# Mutating a helical minibinder against a MarR family regulator

An arginine stood out on the target surface, where three acidic side chains of the starting binder converged. The target was a MarR family transcriptional regulator from Pseudoalteromonadaceae, and the binder was a 68-residue minibinder that met it with two helices.

Target sequence: MSNNLSDNVCFTLYSATNALIRAFRPILEAYDLTYPQYIVMHSLWYNNQVSLKALSHDTHLDSGTLTPIVKRLESKGLLTRQVSNEDERKKVISLTEQGMQLKIDAEELSTKLMAGSNMSLERIELLRELTLELHTDLTKTDLTKG

Starting binder sequence: QSLFQQLAELAGQHLKYLFQIEEKVDELKDVPPGSDKGKKIKKEIRDLKAAMASIEAQMISILEKMNQ

Predicted structure:
């Protein structure tokens, strides 16, 4: 990488995301969850009994990515999939009692992750605000006409 | 398409493959070593890693163009 890729914001975001996911992995292993499994469980802890479509919307994971995650979580006994009475092709995803009891304190998880970082809480909060702002702009900005 | 848009799409696909590998590694924990199912899962992981390496090469190429 001979061209100072660290000067490019797209690369620094990509690089930081990969490092974050890697750092989460050993922390989440204590709960027997992968990072994408945690994303799904987190969504369900705050919005239970939803369709796959609603869960896909809430997590920003397409159905092809989401389906194997949900199947793994079901095999772990953390959720069930029930056929909808309104449409036999749709399933309602519901936490089991075990899934509800597993609820991980997001603040505790964040604290464990940040224990390995020299960034202040103020800097982390600024980063959250800036990345949210960027996401909002890019999802309503017409980037398809570049 | 803009170079920024192309880079963003590649980064998104890279993340999807990373998530797929995470799930297959997790599944492999429940499979006997050396079984036919285990061998199939390991092959799928190798294929996904190769796809990610190809995406990484494409992303690097785009980043180099952006810095010229």
């Amino acid at each position: 990488m001979s061209n100072n890729l660290s000067d490019n914001v797209c690369f620094t975001l990509y690089s930081a995301t990969n490092a974050l996911i890697r750092a989460f992995r050993p922390i989440l292993e204590a709960y027997d969850l992968t990072y994408p499994q945690y994303i799904v469980m987190h969504s369900l802890w705050y919005n239970n009994q939803v369709s796959l479509k609603a869960l896909s919307h809430d997590t920003h994971l397409d159905s092809g990515t989401l389906t194997p995650i949900v199947k793994r979580l079901e095999s772990k006994g953390l959720l069930t999939r029930q056929v909808s009475n309104e449409d036999e092709r749709k399933k309602v995803i519901s936490l089991t009692e075990q899934g509800m009891q597993l609820k991980i304190d997001a603040e505790e998880l964040s604290t464990k992750l940040m224990a390995g970082s020299n960034m202040s809480l103020e800097r982390i909060e600024l980063l959250r605000e800036l990345t949210l702002e960027l996401h909002t702009d890019l999802t309503k900005t017409d980037l398809t006409k570049g | 398409q803009s170079l920024f848009q192309q880079l963003a799409e590649l980064a998104g696909q890279h993340l999807k493959y990373l998530f797929q590998i995470e799930e297959k590694v997790d599944e492999l924990k429940d499979v006997p070593p050396g079984s036919d199912k285990g061998k199939k899962i390991k092959k799928e992981i190798r294929d996904l890693k190769a796809a990610m390496a190809s995406i990484e090469a494409q992303m690097i190429s785009i980043l180099e163009k952006m810095n010229q």

Every structure and effect on binding described here was computed rather than measured. Each variant was made from, and compared with, the best design so far.

## Variant 1: K16N, E23I, D30W

The binder's mutations were K to N at position 16, E to I at position 23 and D to W at position 30, all on its first helix. K16 had formed a salt bridge with target D62, and D30 with R72, the target's prominent arginine. E23 had hydrogen-bonded to target T34 and Q37.

Computed binding fell sharply, and the variant was discarded. No reliable bound arrangement emerged. Losing several polar interactions was a plausible cause, but no single mutation could be blamed.

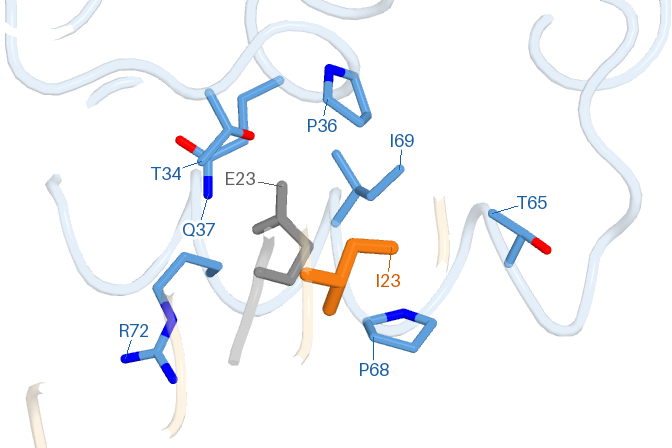
E to I at position 23 near target T34, Q37 and I69, with the old side chain gray, the new orange and target residues blue. Dashes in these pictures mark polar contacts in a single prediction; the text counts only contacts that most of the models share.

## Variant 2: F4I, L18M, E23S

This variant combined F to I at position 4, L to M at position 18 and E to S at position 23. F4 had rested against target C10 and L138, L18 against target I21, and E23 against target T34, Q37 and I69.

It was predicted to bind much more weakly and was dropped. M18 kept its contact, but I4 only grazed target C10, S23 had no lasting partner, and binder E22 left target P36. Serine was probably too short to replace glutamate's hydrogen bonds, though lost packing may also have mattered.

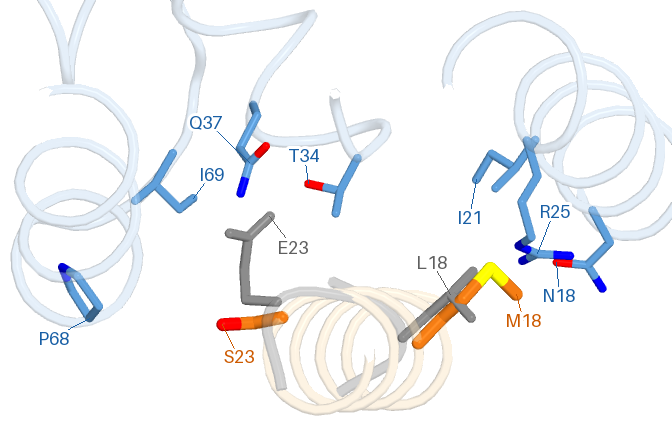
E to S at position 23 and L to M at position 18, near target I21, T34 and Q37.

## Variant 3: L7Q, K16Y, F19I

Next came L to Q at position 7, K to Y at position 16 and F to I at position 19. L7 had touched target C10, K16 had paired with target D62, and F19 had nestled among target Y35, P36 and L61.

The set was computed to be strongly unfavorable and was rejected. Q7 still reached target C10, but the salt bridge vanished and I19 retained only target P36, which binder E22 lost. Isoleucine probably filled less of this hydrophobic patch than the ring had.

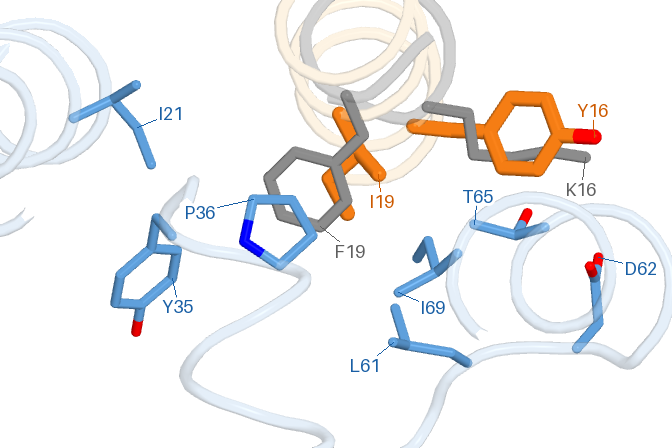
F to I at position 19 and K to Y at position 16, near target Y35, P36, L61 and D62.

## Variant 4: F4S, D26Y, E56W

The mutations were F to S at position 4, D to Y at position 26 and E to W at position 56. F4 had contacted target C10 and L138. D26 had formed salt bridges with target R72 and K76 and a hydrogen bond with target Q37. E56, on the second helix, had brushed target Y14.

Together they were predicted to impair binding severely, and none was kept. The binder could not be placed with confidence, so the cause remained uncertain.

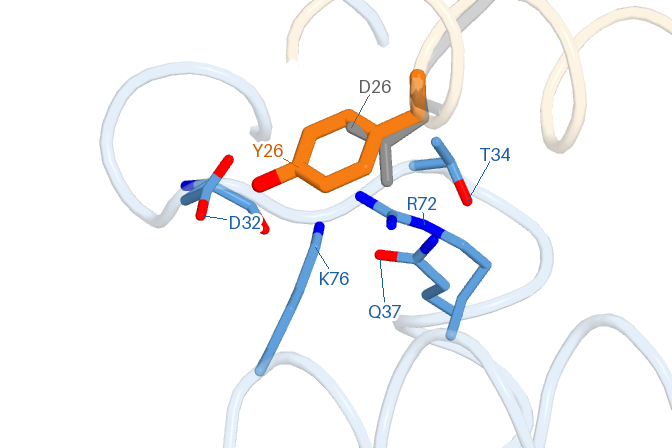
D to Y at position 26, overlaid on the earlier design's pose, near target Q37, R72 and K76.

## Variant 5: Q1S

Q to S at position 1 altered the binder's terminal loop, where glutamine had made no persistent target contact.

Computed binding was essentially unchanged, and the starting design stayed. Serine found no partner either, which probably explained the indifference.

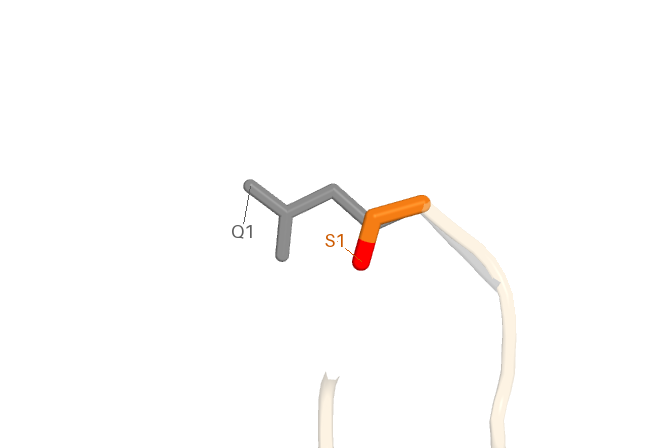
Q to S at position 1, with no target residue close enough to draw.

## Variant 6: E23Y, D26E, M59K

This variant joined E to Y at position 23, D to E at position 26 and M to K at position 59. Both acids had engaged target T34 and Q37, while M59 had lain against target Y14.

Computed binding dropped steeply, and the set was abandoned. Without a dependable model of the complex, the effects of bulk, length and charge could not be separated.

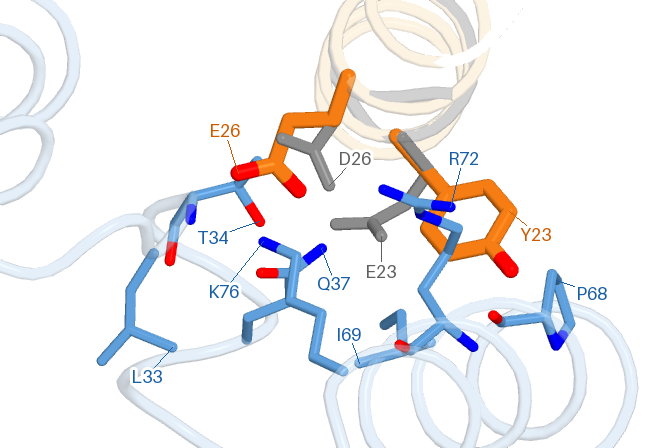
D to E at position 26 and E to Y at position 23, overlaid on the earlier pose, near target T34, Q37 and R72.

## Variant 7: L7F

L to F at position 7 enlarged a first-helix side chain that had touched target C10.

The variant was predicted to bind more tightly and became the best design so far. F7 kept that contact and also reached target Y14, suggesting that the broader ring covered more nonpolar surface.

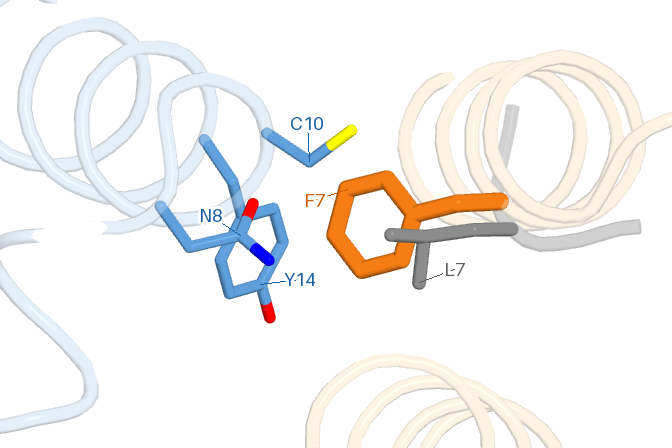
L to F at position 7, beside target N8, C10 and Y14.

## Variant 8: H14Y

H to Y at position 14 exchanged a binder ring that had leaned on the target's own Y14.

The mutation was computed to be about neutral and was not retained. Tyrosine met the same partner, apparently doing much the same job. A new hydrogen bond from binder E56 to target Y14 brought no evident gain.

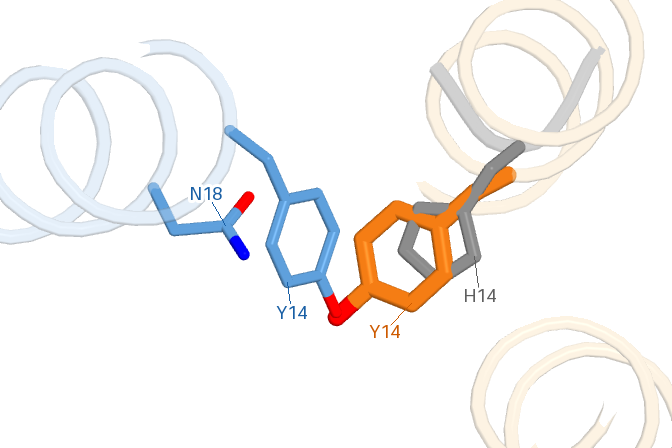
H to Y at binder position 14, beside target Y14 and N18.

## Variant 9: N67Q

N to Q at position 67 lengthened a residue at the end of the second helix that had lacked a stable target partner.

Predicted binding hardly moved, so N67 remained. Glutamine only skimmed target N3, presumably too lightly to matter.

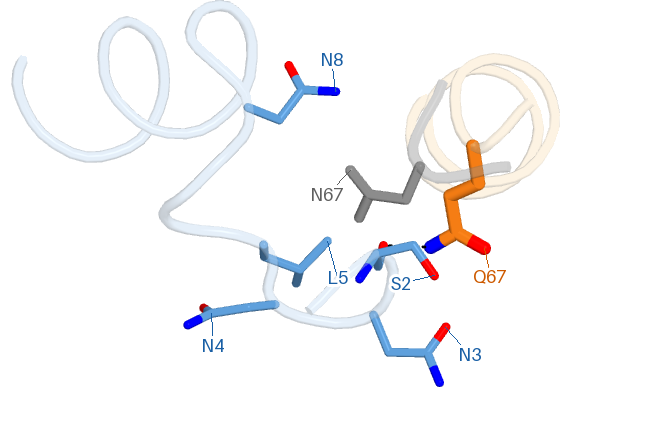
N to Q at position 67, near target N3, N4 and N8.

## Variant 10: F19A

F to A at position 19 replaced the ring lying against target Y35, P36, I39 and L61 with a methyl group.

This single mutation was computed to be highly unfavorable, and F19 stayed. Alanine reached only target P36, as isoleucine had. The patch appeared to need a large hydrophobic side chain spanning several residues.

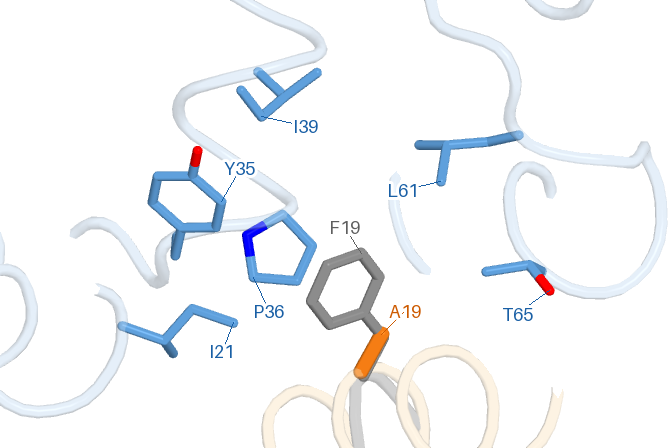
F to A at position 19, among target Y35, P36, I39 and L61.

## Variant 11: D26Q

D to Q at position 26 exchanged an acid for a longer, neutral amide. D26 had paired with target R72 and K76 while sitting near the negatively charged target D32.

Computed binding went down, and D26 was retained. Glutamine hydrogen-bonded to target D32, Q37, R72 and K76, but the position's salt bridges disappeared, as did one between binder K29 and target D32. Charge pairing seemed to be worth more than relief from the nearby repulsion.

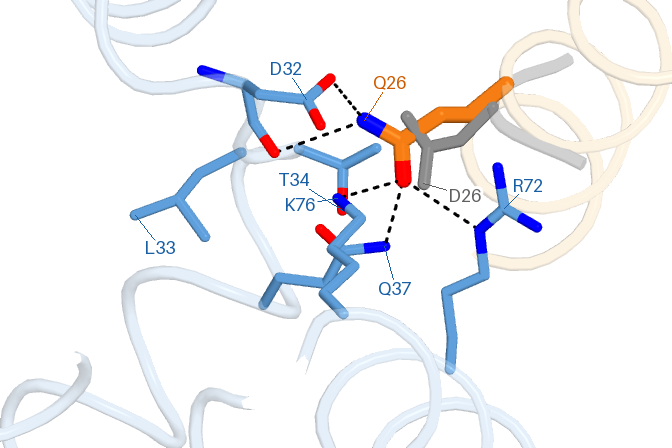
D to Q at position 26, among target D32, Q37, R72 and K76.

## Variant 12: H14Y, Q20L, L63I

H to Y at position 14 returned alongside Q to L at position 20 and L to I at position 63. H14 had touched target Y14, Q20 had lacked a regular partner, and L63 had met target L5, N8 and F11.

The combination was predicted to improve binding and was carried forward. Binder Y14 hydrogen-bonded to target N18, L20 grazed target G64, T65 and P68, and I63 added target C10. Binder F19 gained target T65, while binder E56 engaged target Y14 and binder F7 left it. Several small adjustments may have added up, but no mutation could be credited individually.

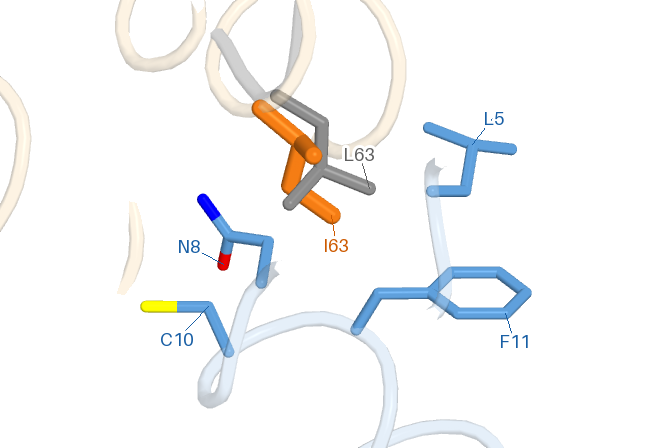
L to I at position 63, beside target L5, N8, C10 and F11.

## Variant 13: F7L, D26Y, N67T

This variant carried F to L at position 7, D to Y at position 26 and N to T at position 67. F7 had touched target C10, D26 had bridged target R72 and K76, and N67 had by now hydrogen-bonded to target N8.

It was predicted to bind far more weakly and was set aside. As with the earlier tyrosine at position 26, no trustworthy placement emerged. Losing the aspartate was a reasonable suspect, although both variants included other mutations.

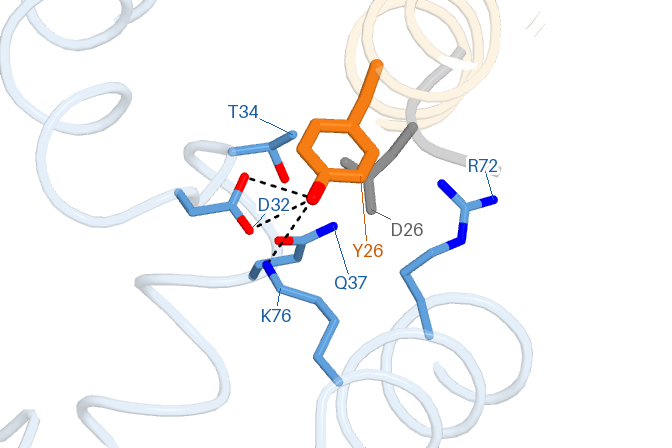
D to Y at position 26, near target D32, Q37, R72 and K76.

## Variant 14: I63A

I to A at position 63 shortened a second-helix side chain that had contacted target L5, N8, C10 and F11.

Computed binding held roughly level, and I63 stayed. Alanine touched only target N8, with a backbone hydrogen bond. Binder F7 regained target Y14 and binder N67 bonded to the backbone of target N4, while binder Y14 lost target N18. These shifts may have offset the missing packing, or that packing may have contributed little.

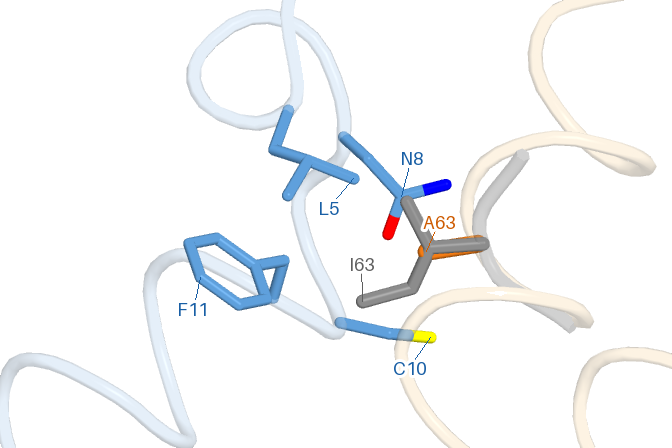
I to A at position 63, beside target L5, N8, C10 and F11.

## Variant 15: L15R, L18Q, E22M

The first helix received L to R at position 15, L to Q at position 18 and E to M at position 22. Both leucines had lightly touched the target around I21. E22 had formed a salt bridge with target R25 and rested on target T34 and P36.

The set was computed to be favorable and became the best design so far. R15 lay along target T17 and I21 and hydrogen-bonded to the target's Y14 backbone and N18, which binder Y14 released. Q18 brushed target I21, and M22 kept only target P36. The arginine's bonds offered a possible explanation, but its effect was not isolated.

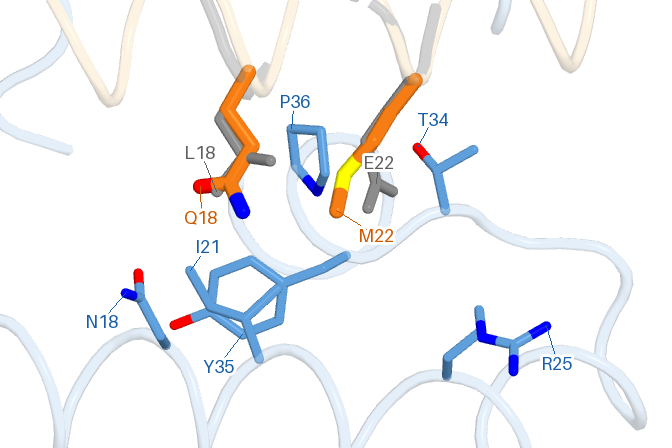
E to M at position 22 and L to Q at position 18, near target I21, R25 and P36.

## Variant 16: K16H, L20Y, I60L

The mutations were K to H at position 16, L to Y at position 20 and I to L at position 60. By then K16 only skimmed target D62, G64 and T65, while L20 rested on target P68 and I60 on target F11.

Predicted binding was about the same, and none was adopted. H16 hydrogen-bonded to target T65, and Y20 and L60 kept their positions' partners, suggesting tolerance of different shapes. Binder F4 gained target L134, while binder R15 and I63 lost target I21 and L5, respectively.

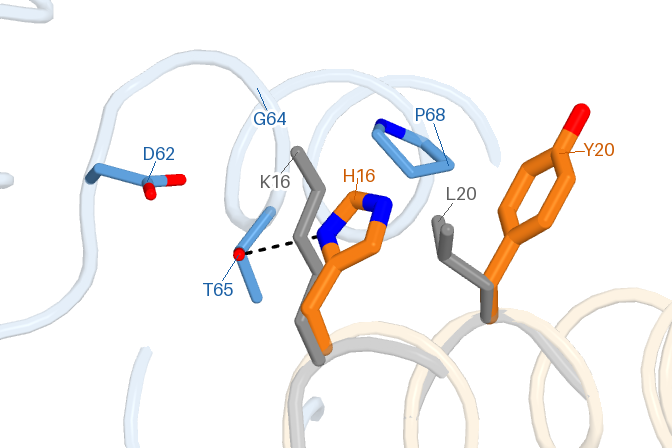
K to H at position 16 and L to Y at position 20, near target D62, T65 and P68.

## Variant 17: E9S, R15L, G38A

E to S at position 9 and G to A at position 38, both without lasting target contacts, accompanied R to L at position 15. R15 had engaged target Y14, T17, N18 and I21.

Computed binding showed little change, so the best design so far stood. L15 lost the hydrogen bonds and merely grazed target T17 and I21, while binder F4 gained target L134. Unless other changes compensated, arginine was dispensable, and the gain in variant 15 may have owed more to positions 18 or 22. The contacts did not show why.

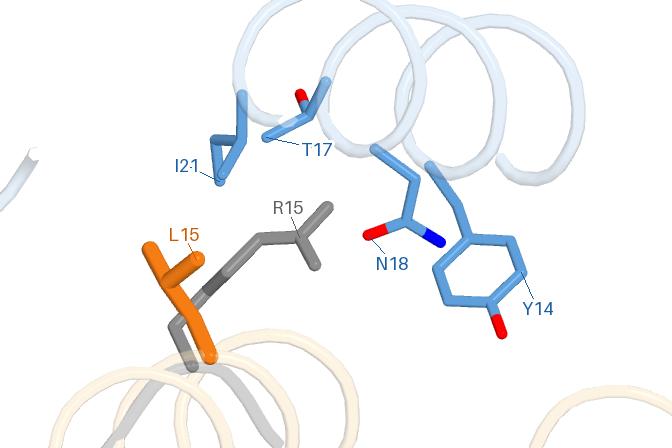
R to L at position 15, beside target Y14, T17, N18 and I21.

## Variant 18: Q5F, D26E, E56M

This variant combined Q to F at position 5, D to E at position 26 and E to M at position 56. Q5 had brushed target L138 and T141, D26 had bonded to target Q37, R72 and K76, and E56 had hydrogen-bonded to target Y14.

The mutations were predicted to impair binding greatly and were discarded. F5 grazed target L138. E26 kept the salt bridges but lost a backbone hydrogen bond to target R72. M56 touched target Y14 without hydrogen bonding, binder R15 lost its bond to that residue, and binder I60 left target F11. The longer acid may have shifted the binder, although the other mutations could also have been responsible.

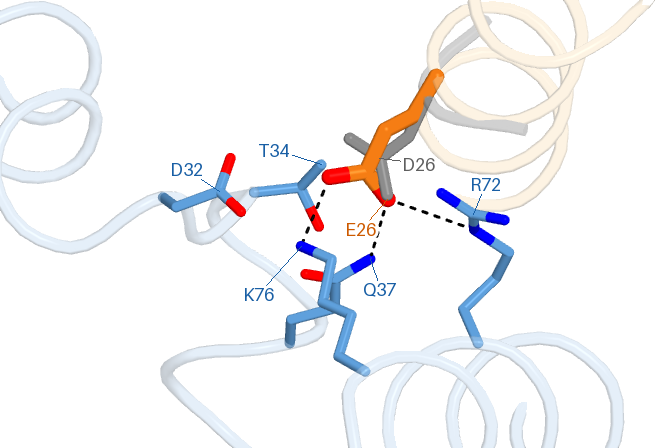
D to E at position 26, among target T34, Q37, R72 and K76.

## The resulting design and what the target wants

Variant 15 was the best design overall, with a confidently modelled interface and much tighter predicted binding than the start. Its new residues were F7, Y14, R15, Q18, L20, M22 and I63.

Final binder sequence: QSLFQQFAELAGQYRKYQFLIMEKVDELKDVPPGSDKGKKIKKEIRDLKAAMASIEAQMISIIEKMNQ

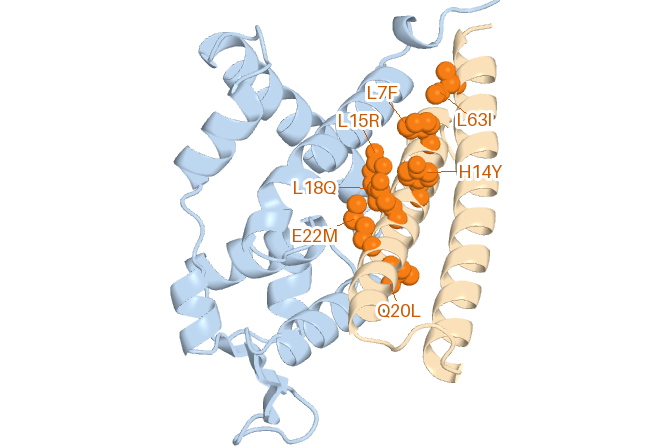
The whole final complex, with the target pale blue, the binder pale orange and side chains that differ from the start as orange spheres.

The predictions most clearly favored three features of the binder's first helix, each tested by a single mutation. These were a large hydrophobic ring at position 19 against target Y35, P36 and L61, an aspartate at position 26 facing target R72 and K76, and phenylalanine over leucine at position 7 beside target C10. They also favored keeping binder E23 for its hydrogen bonds to target T34 and Q37, and perhaps binder F4 and E56, though this evidence came only from combined mutations.

Binder positions 14, 15, 20, 60 and 63 appeared more forgiving, and extra contacts there did not reliably raise computed binding. The predictions argued against shrinking F19 or neutralizing D26 and, less directly, against lengthening D26 or replacing E23.